Researcher: The target is a KOW domain-containing protein from unclassified Caudoviricetes.

Target sequence: MSEAKDVSGKVLNVGDKVAYCLGGKGTVMRVGEVLRMTAKSVIIGGSELRYNWTARQHQMEVVETIRAFDAVSKVEVAA

Starting minibinder: SKRRIVMELLEEAKKRASPPAQRRIEEIMKALESGDLLRAAMLVEEAIQYIKRNSPPDEDAFIVVNLLYEVKSLLIKIIEED

Modeller: All the structures and binding outcomes here are computed, with none measured in the lab.

Researcher: Is the binder's Y69F variant predicted to bind the target more strongly?

Modeller: No, it appears comparable. Y69, on binder helix 4, lies against the target's E48, R50 and V63 and hydrogen-bonds to E48. Phenylalanine keeps the packing without that bond, while the binder's Q49 picks up a hydrogen bond to E48. The hydroxyl seems dispensable, and the starting sequence remains the working design.

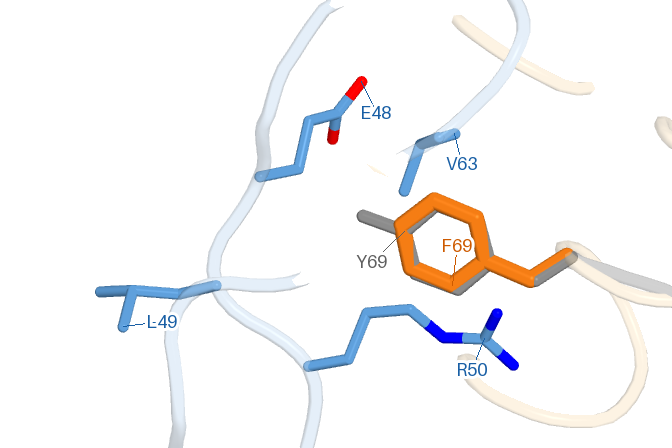
Y69F beside target E48, R50 and V63, with the old side chain gray, the new one orange and target residues blue. Only one of the repeated predictions is pictured each time, with dashes for its possible hydrogen bonds; the discussion ignores those that don't recur across predictions.

Researcher: Should I expect F62H to leave binding intact, or change it?

Modeller: Expect it to stay intact. F62, also on helix 4, rests against the target's Y51, W53 and H58. Histidine still meets the first two, which may be enough, although the H58 contact goes, as does the bond from binder N66 to the target's Y51 backbone. F62 stays.

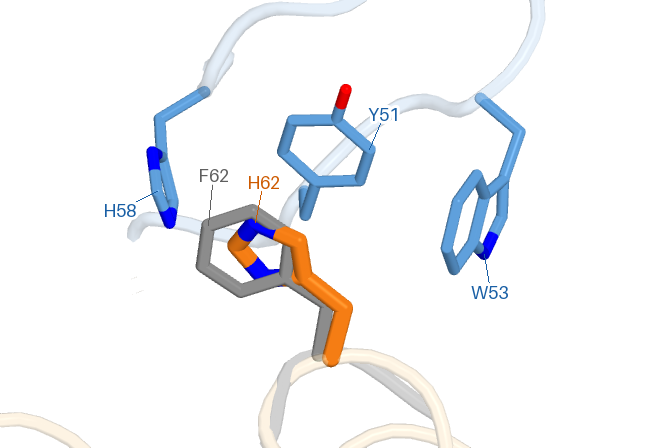
F62H with target Y51, W53 and H58.

Researcher: Before I put A41V+E45K+F62V on the order sheet, does it hurt binding?

Modeller: Yes, predicted binding suffers badly, and no reliable complex emerges. On binder helix 3, A41 only grazes the target's I66, but E45 forms a salt bridge with target R67. Lysine would put two positive charges together there. That is a plausible cause, though it can't be separated from the two valines. None is kept.

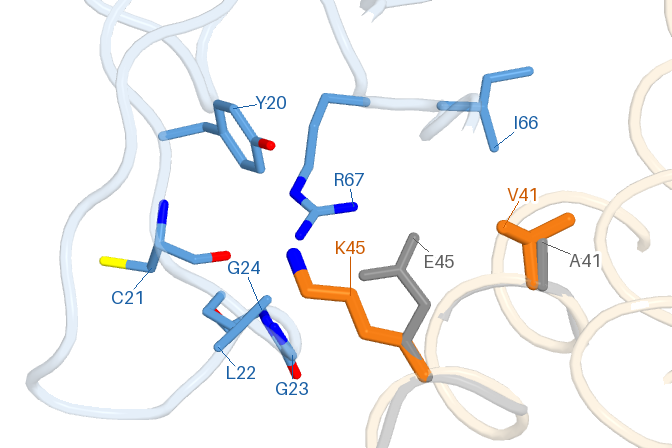
E45K and A41V laid onto the working design's pose, near target G23, I66 and R67.

Researcher: Is N66F+Y69E+K72H a stronger binder?

Modeller: No, it is predicted to be much weaker. On helix 4, F66 trades the hydrogen bond to the target's Y51 backbone for contact with W53. E69 pairs with target R50 but brings negative charge close to E48. H72 merely touches target T65, whereas lysine bridged to E48 and hydrogen-bonded to T65 and the E64 backbone. Leaving E48 beside an acid and without its positive partner may be the problem. The working design stands.

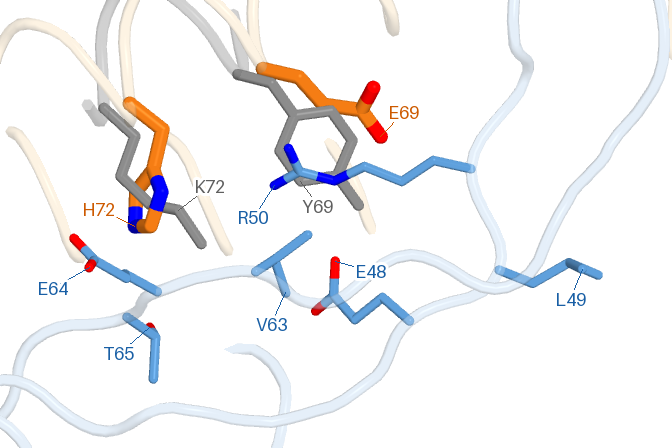
Y69E and K72H among target E48, R50, E64 and T65.

Researcher: Is E45H+E46Y+K52R predicted to bind more strongly?

Modeller: No, it appears far weaker, with no dependable placement on the target. These helix 3 replacements remove the acids that pair binder E45 with target R67 and binder E46 with target K25. They also alter K52, which donates a hydrogen bond to the target's L49 backbone. Losing both salt bridges could explain it, but the effects are entangled. All are dropped.

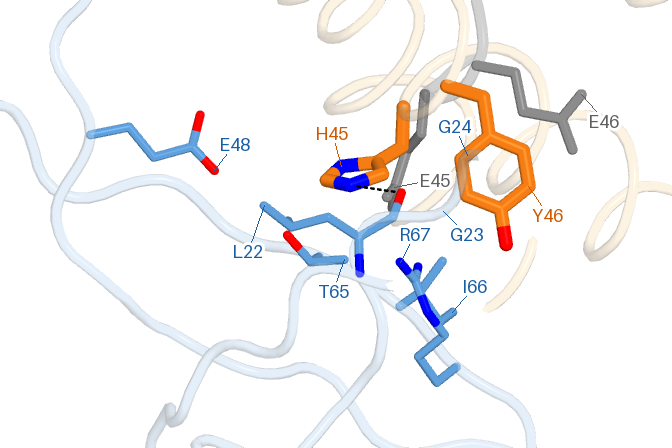
E45H and E46Y near target G23, G24 and R67.

Researcher: Should I expect E45N+K52I+I79N to leave binding intact, or change it?

Modeller: Expect a large change for the worse. Neutral N45 loses the salt bridge and only brushes the target around R67. I52 cannot hydrogen-bond through its side chain and makes no consistent contact. On helix 4, N79 still touches target I66 and adds a hydrogen bond to S41, which apparently doesn't make up for the losses. Nothing carries forward.

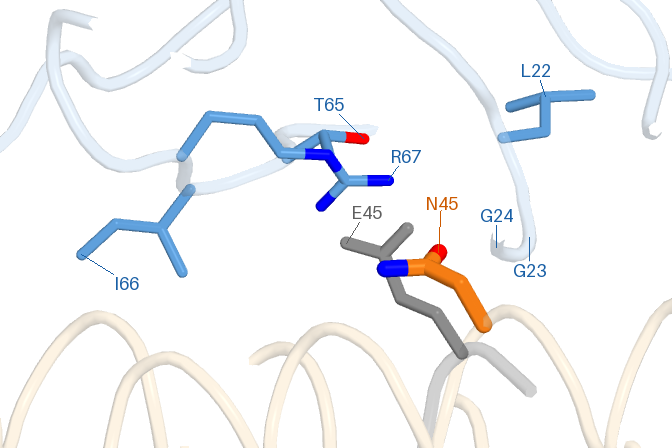
E45N beside target L22, G23, T65 and R67.

Researcher: Before I order E59P+Y69H+I76V, does it hurt binding?

Modeller: Yes, severely, according to the prediction. Binder I76 nestles among the target's I43, E64, T65 and I66, and the shorter valine reaches only the two isoleucines. H69 loses the hydrogen bond to target E48 and the contact with V63. P59 touches target W53 as glutamate did, though proline could affect helix 4. Thinner packing may contribute, but no replacement is isolated. The working design is unchanged.

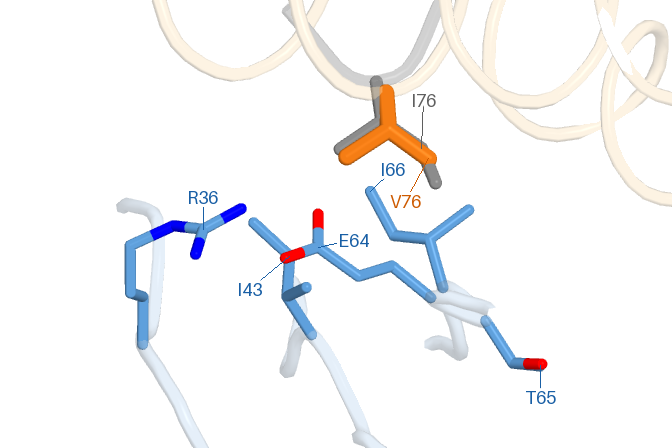
I76V with target I43, E64, T65 and I66.

Researcher: Is E46P a stronger binder?

Modeller: No, it is modelled as far weaker and is discarded. The salt bridge to target K25 disappears, and proline sits against G23 and G24 instead. The binder's K72 also loses its hydrogen bond to target T65. Proline lacks the backbone NH that a helix needs, so strain in helix 3 may matter as much as the missing charge.

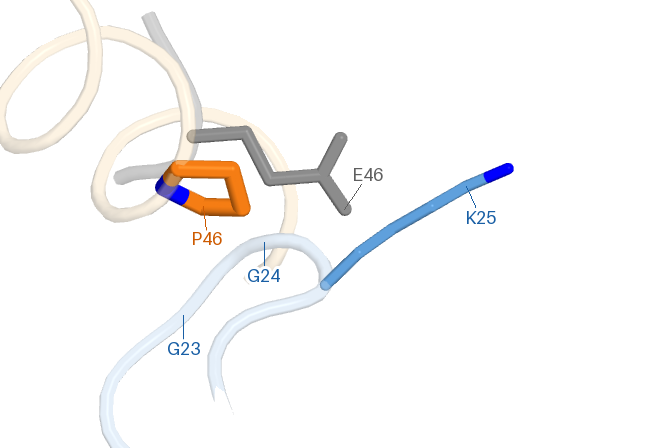
E46P beside target G23, G24 and K25.

Researcher: Is L38F predicted to bind more strongly?

Modeller: Yes, it appears to. On helix 3, leucine covers the target's I66 and A68, and phenylalanine extends that contact to R67. The binder's M42 meanwhile shifts from R67 to I66. The broader ring probably covers this stretch of target strand more completely. The L38F variant becomes the working design.

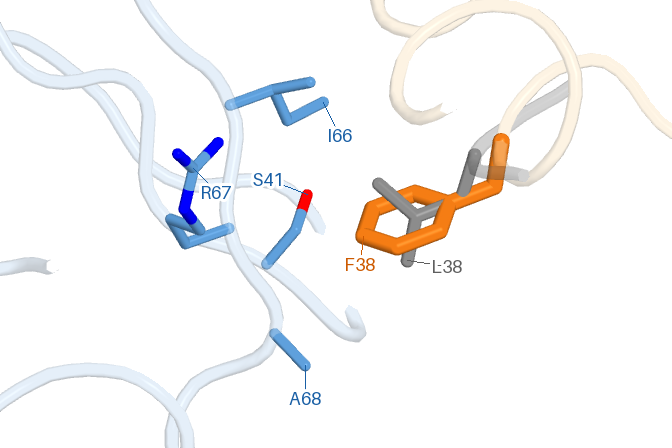
L38F against target I66, R67 and A68.

Researcher: With F38 in place, should I expect F62H to leave binding intact, or change it?

Modeller: It should stay intact, by the prediction. Histidine again keeps the target's Y51 and W53 and gives up H58, which suggests that the H58 contact contributes little. With no gain, F62 remains.

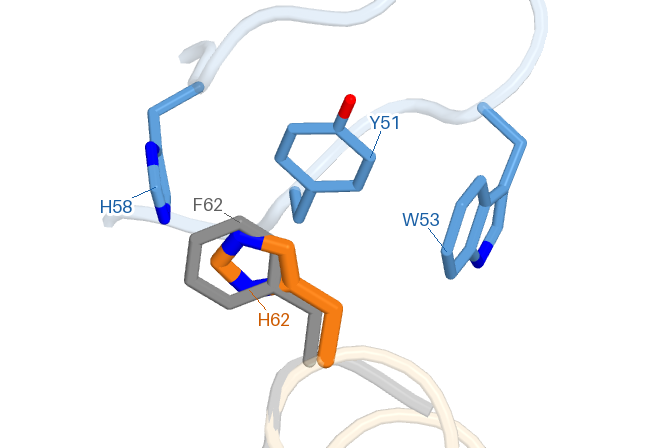
F62H in the F38 design, with target Y51, W53 and H58.

Researcher: Before I order F62K+I63L+Y69F, does it hurt binding?

Modeller: No, it is predicted to be essentially neutral. K62 lies against the target's Y51 and W53, presumably using the hydrocarbon part of its side chain. L63 only skims W53, where isoleucine made fuller contact. F69 again preserves the packing on target E48, R50 and V63. These positions seem tolerant, but the replacements aren't adopted.

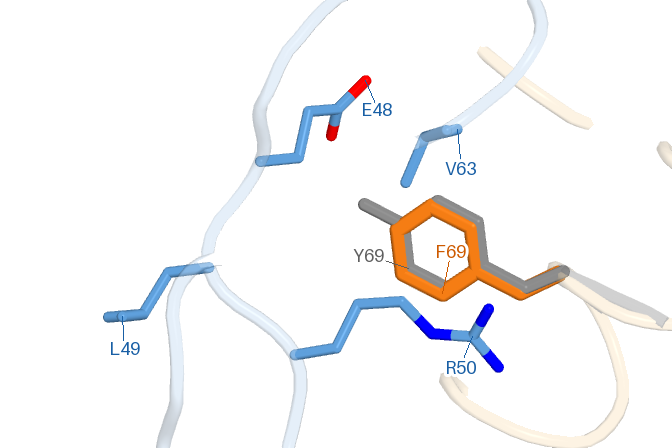
Y69F with target E48, R50 and V63.

Researcher: Is N66D+I76E+E80Q a stronger binder?

Modeller: No, predicted binding is far weaker, and the complex can't be modelled with confidence. E76 would push a charge between the target's I43 and I66, Q80 would give up the salt bridge to target R36, and D66 changes the residue bonded to the target's Y51 backbone. Burying an acid among isoleucines looks the likeliest cost, though that is an inference. The working design stays.

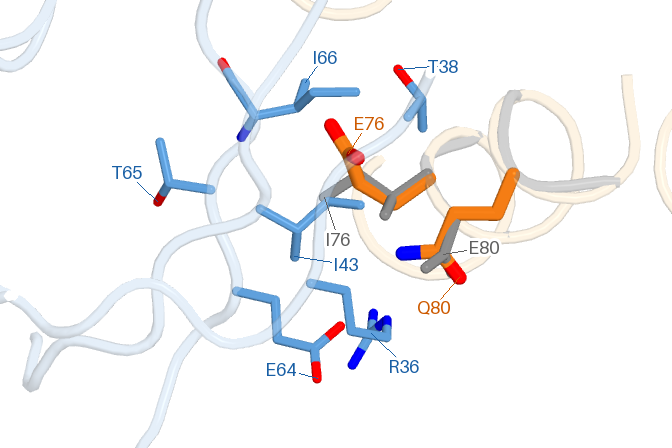
I76E and E80Q laid onto the working design's pose, near target R36, I43 and I66.

Researcher: Is F38Y predicted to bind more strongly?

Modeller: No, it appears comparable. Tyrosine covers the same target residues, I66, R67 and A68, and adds a hydrogen bond to the A68 backbone. That bond may only repay the cost of taking the hydroxyl out of water. Either ring seems to serve, and F38 is retained.

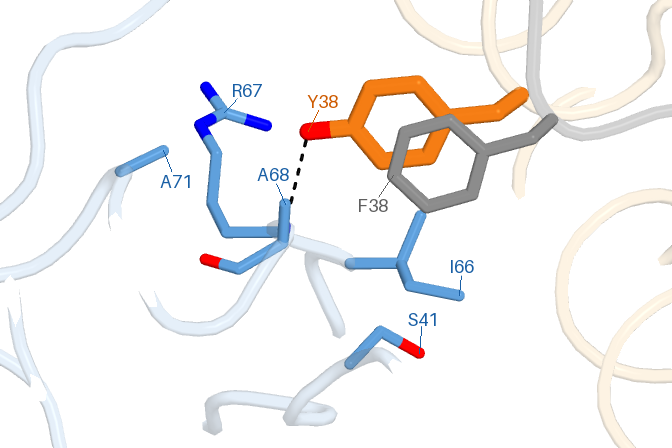
F38Y against target I66, R67 and A68.

Researcher: Should I expect F62N to leave binding intact, or change it?

Modeller: Expect it to remain intact. Even the small, polar asparagine touches the target's Y51 and W53, while the binder's P57 takes over contact with target H58. Position 62 therefore seems not to need a ring. The working design still keeps F62.

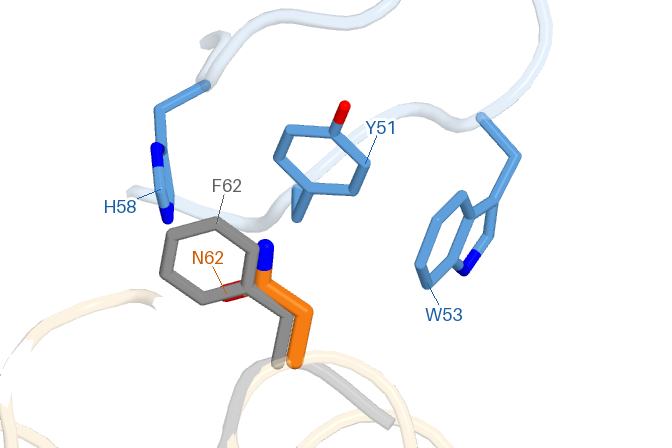
F62N with target Y51, W53 and H58.

Researcher: Before I order Q49V+R53S+E80D, does it hurt binding?

Modeller: Yes, predicted binding suffers. V49 still contacts target L22, and D80 keeps both the R36 salt bridge and the I43 contact. S53, on helix 3, loses only arginine's glancing touch on target G23 and T27, while binder M42 slips from target I66 back to R67. These small differences don't clearly explain the decline. The set is rejected.

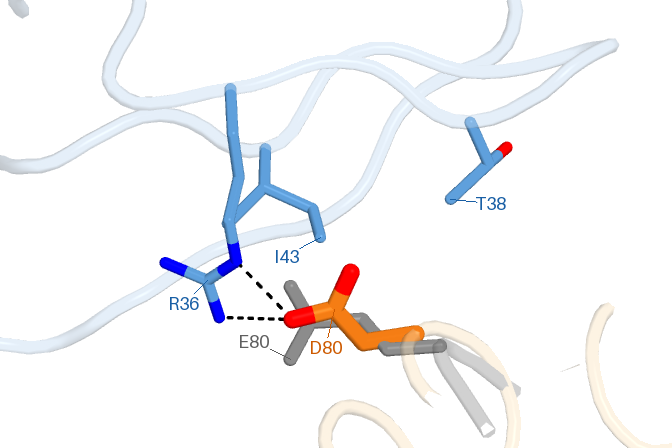
E80D near target R36, T38 and I43.

Researcher: Is F38N+K72L+I76N a stronger binder?

Modeller: No, it is computed to be much weaker, with no trustworthy bound arrangement. Binder F38 and I76 both contact the target's I66, and asparagines would replace that hydrophobic cover with small polar groups. L72 also couldn't make lysine's hydrogen bond to target T65. Any of these could contribute, and none is kept.

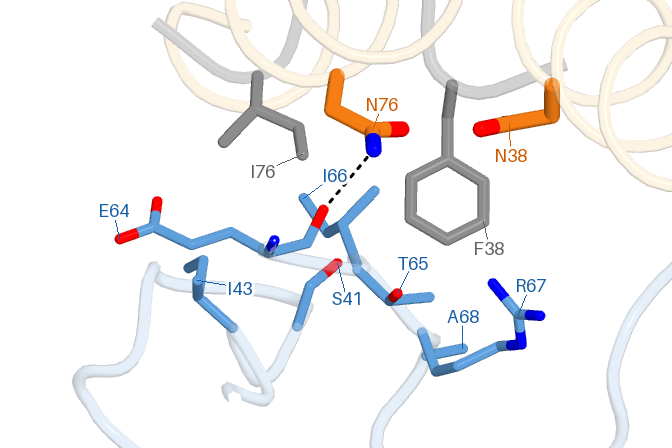
I76N and F38N around target I43, I66, R67 and A68.

Researcher: Is Q49E+N66D+K72R predicted to bind more strongly?

Modeller: Yes, it appears to. D66 exchanges the bond to the target's Y51 backbone for a salt bridge with R50 and a hydrogen bond to W53. In the working design, K72 only hydrogen-bonds to target T65, whereas R72 pairs with E48 and bonds to the E64 backbone. E49 adds target G23 to its L22 contact, despite sitting near the negative E48. Elsewhere, binder E45 bonds to target T65, and binder E46 regains its bridge to target K25. Better charge pairing probably helps, but no single replacement can take the credit. All three are carried forward.

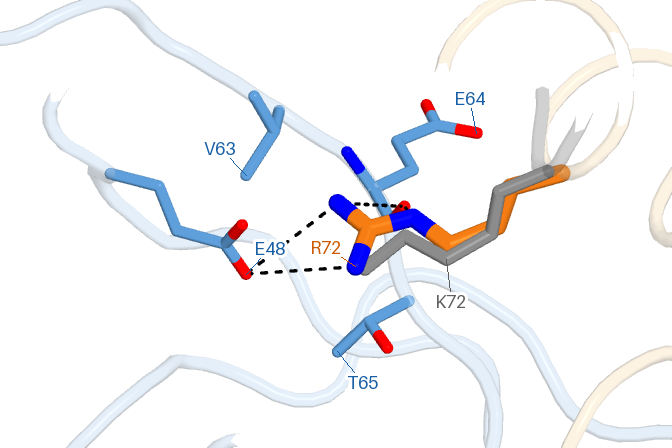
K72R with target E48, E64 and T65.

Researcher: Which design comes out best overall, and what does this target want?

Modeller: The best carries L38F+Q49E+N66D+K72R. It is predicted to bind more strongly than the start, with a confidently modelled interface.

Final sequence: SKRRIVMELLEEAKKRASPPAQRRIEEIMKALESGDLFRAAMLVEEAIEYIKRNSPPDEDAFIVVDLLYEVRSLLIKIIEED

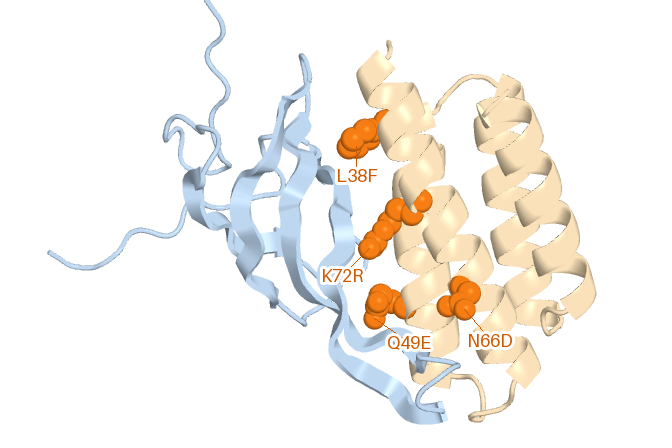
The whole final complex, with the target pale blue, the binder pale orange and side chains that differ from the start as orange spheres.

Modeller: The predictions favor hydrophobic cover over the target's I43 and I66 to A68, supplied by binder helices 3 and 4. That means an aromatic ring at binder position 38, the only isolated gain, supported by M42, I76 and I79.

Around that patch they favor complementary charges. Binder acids at 45, 46, 66 and 80 face target R67, K25, R50 and R36 respectively, arginine at 72 meets target E48, and binder K52 bonds to the target's L49 backbone. The evidence for these comes mostly from combined replacements. Binder position 69 accepts tyrosine or phenylalanine, and 62 tolerates histidine, lysine or asparagine.

The predictions argue against proline at binder position 46. Less directly, they argue against removing the acid at 45, losing the positive charge at 72, or making 76 smaller or polar.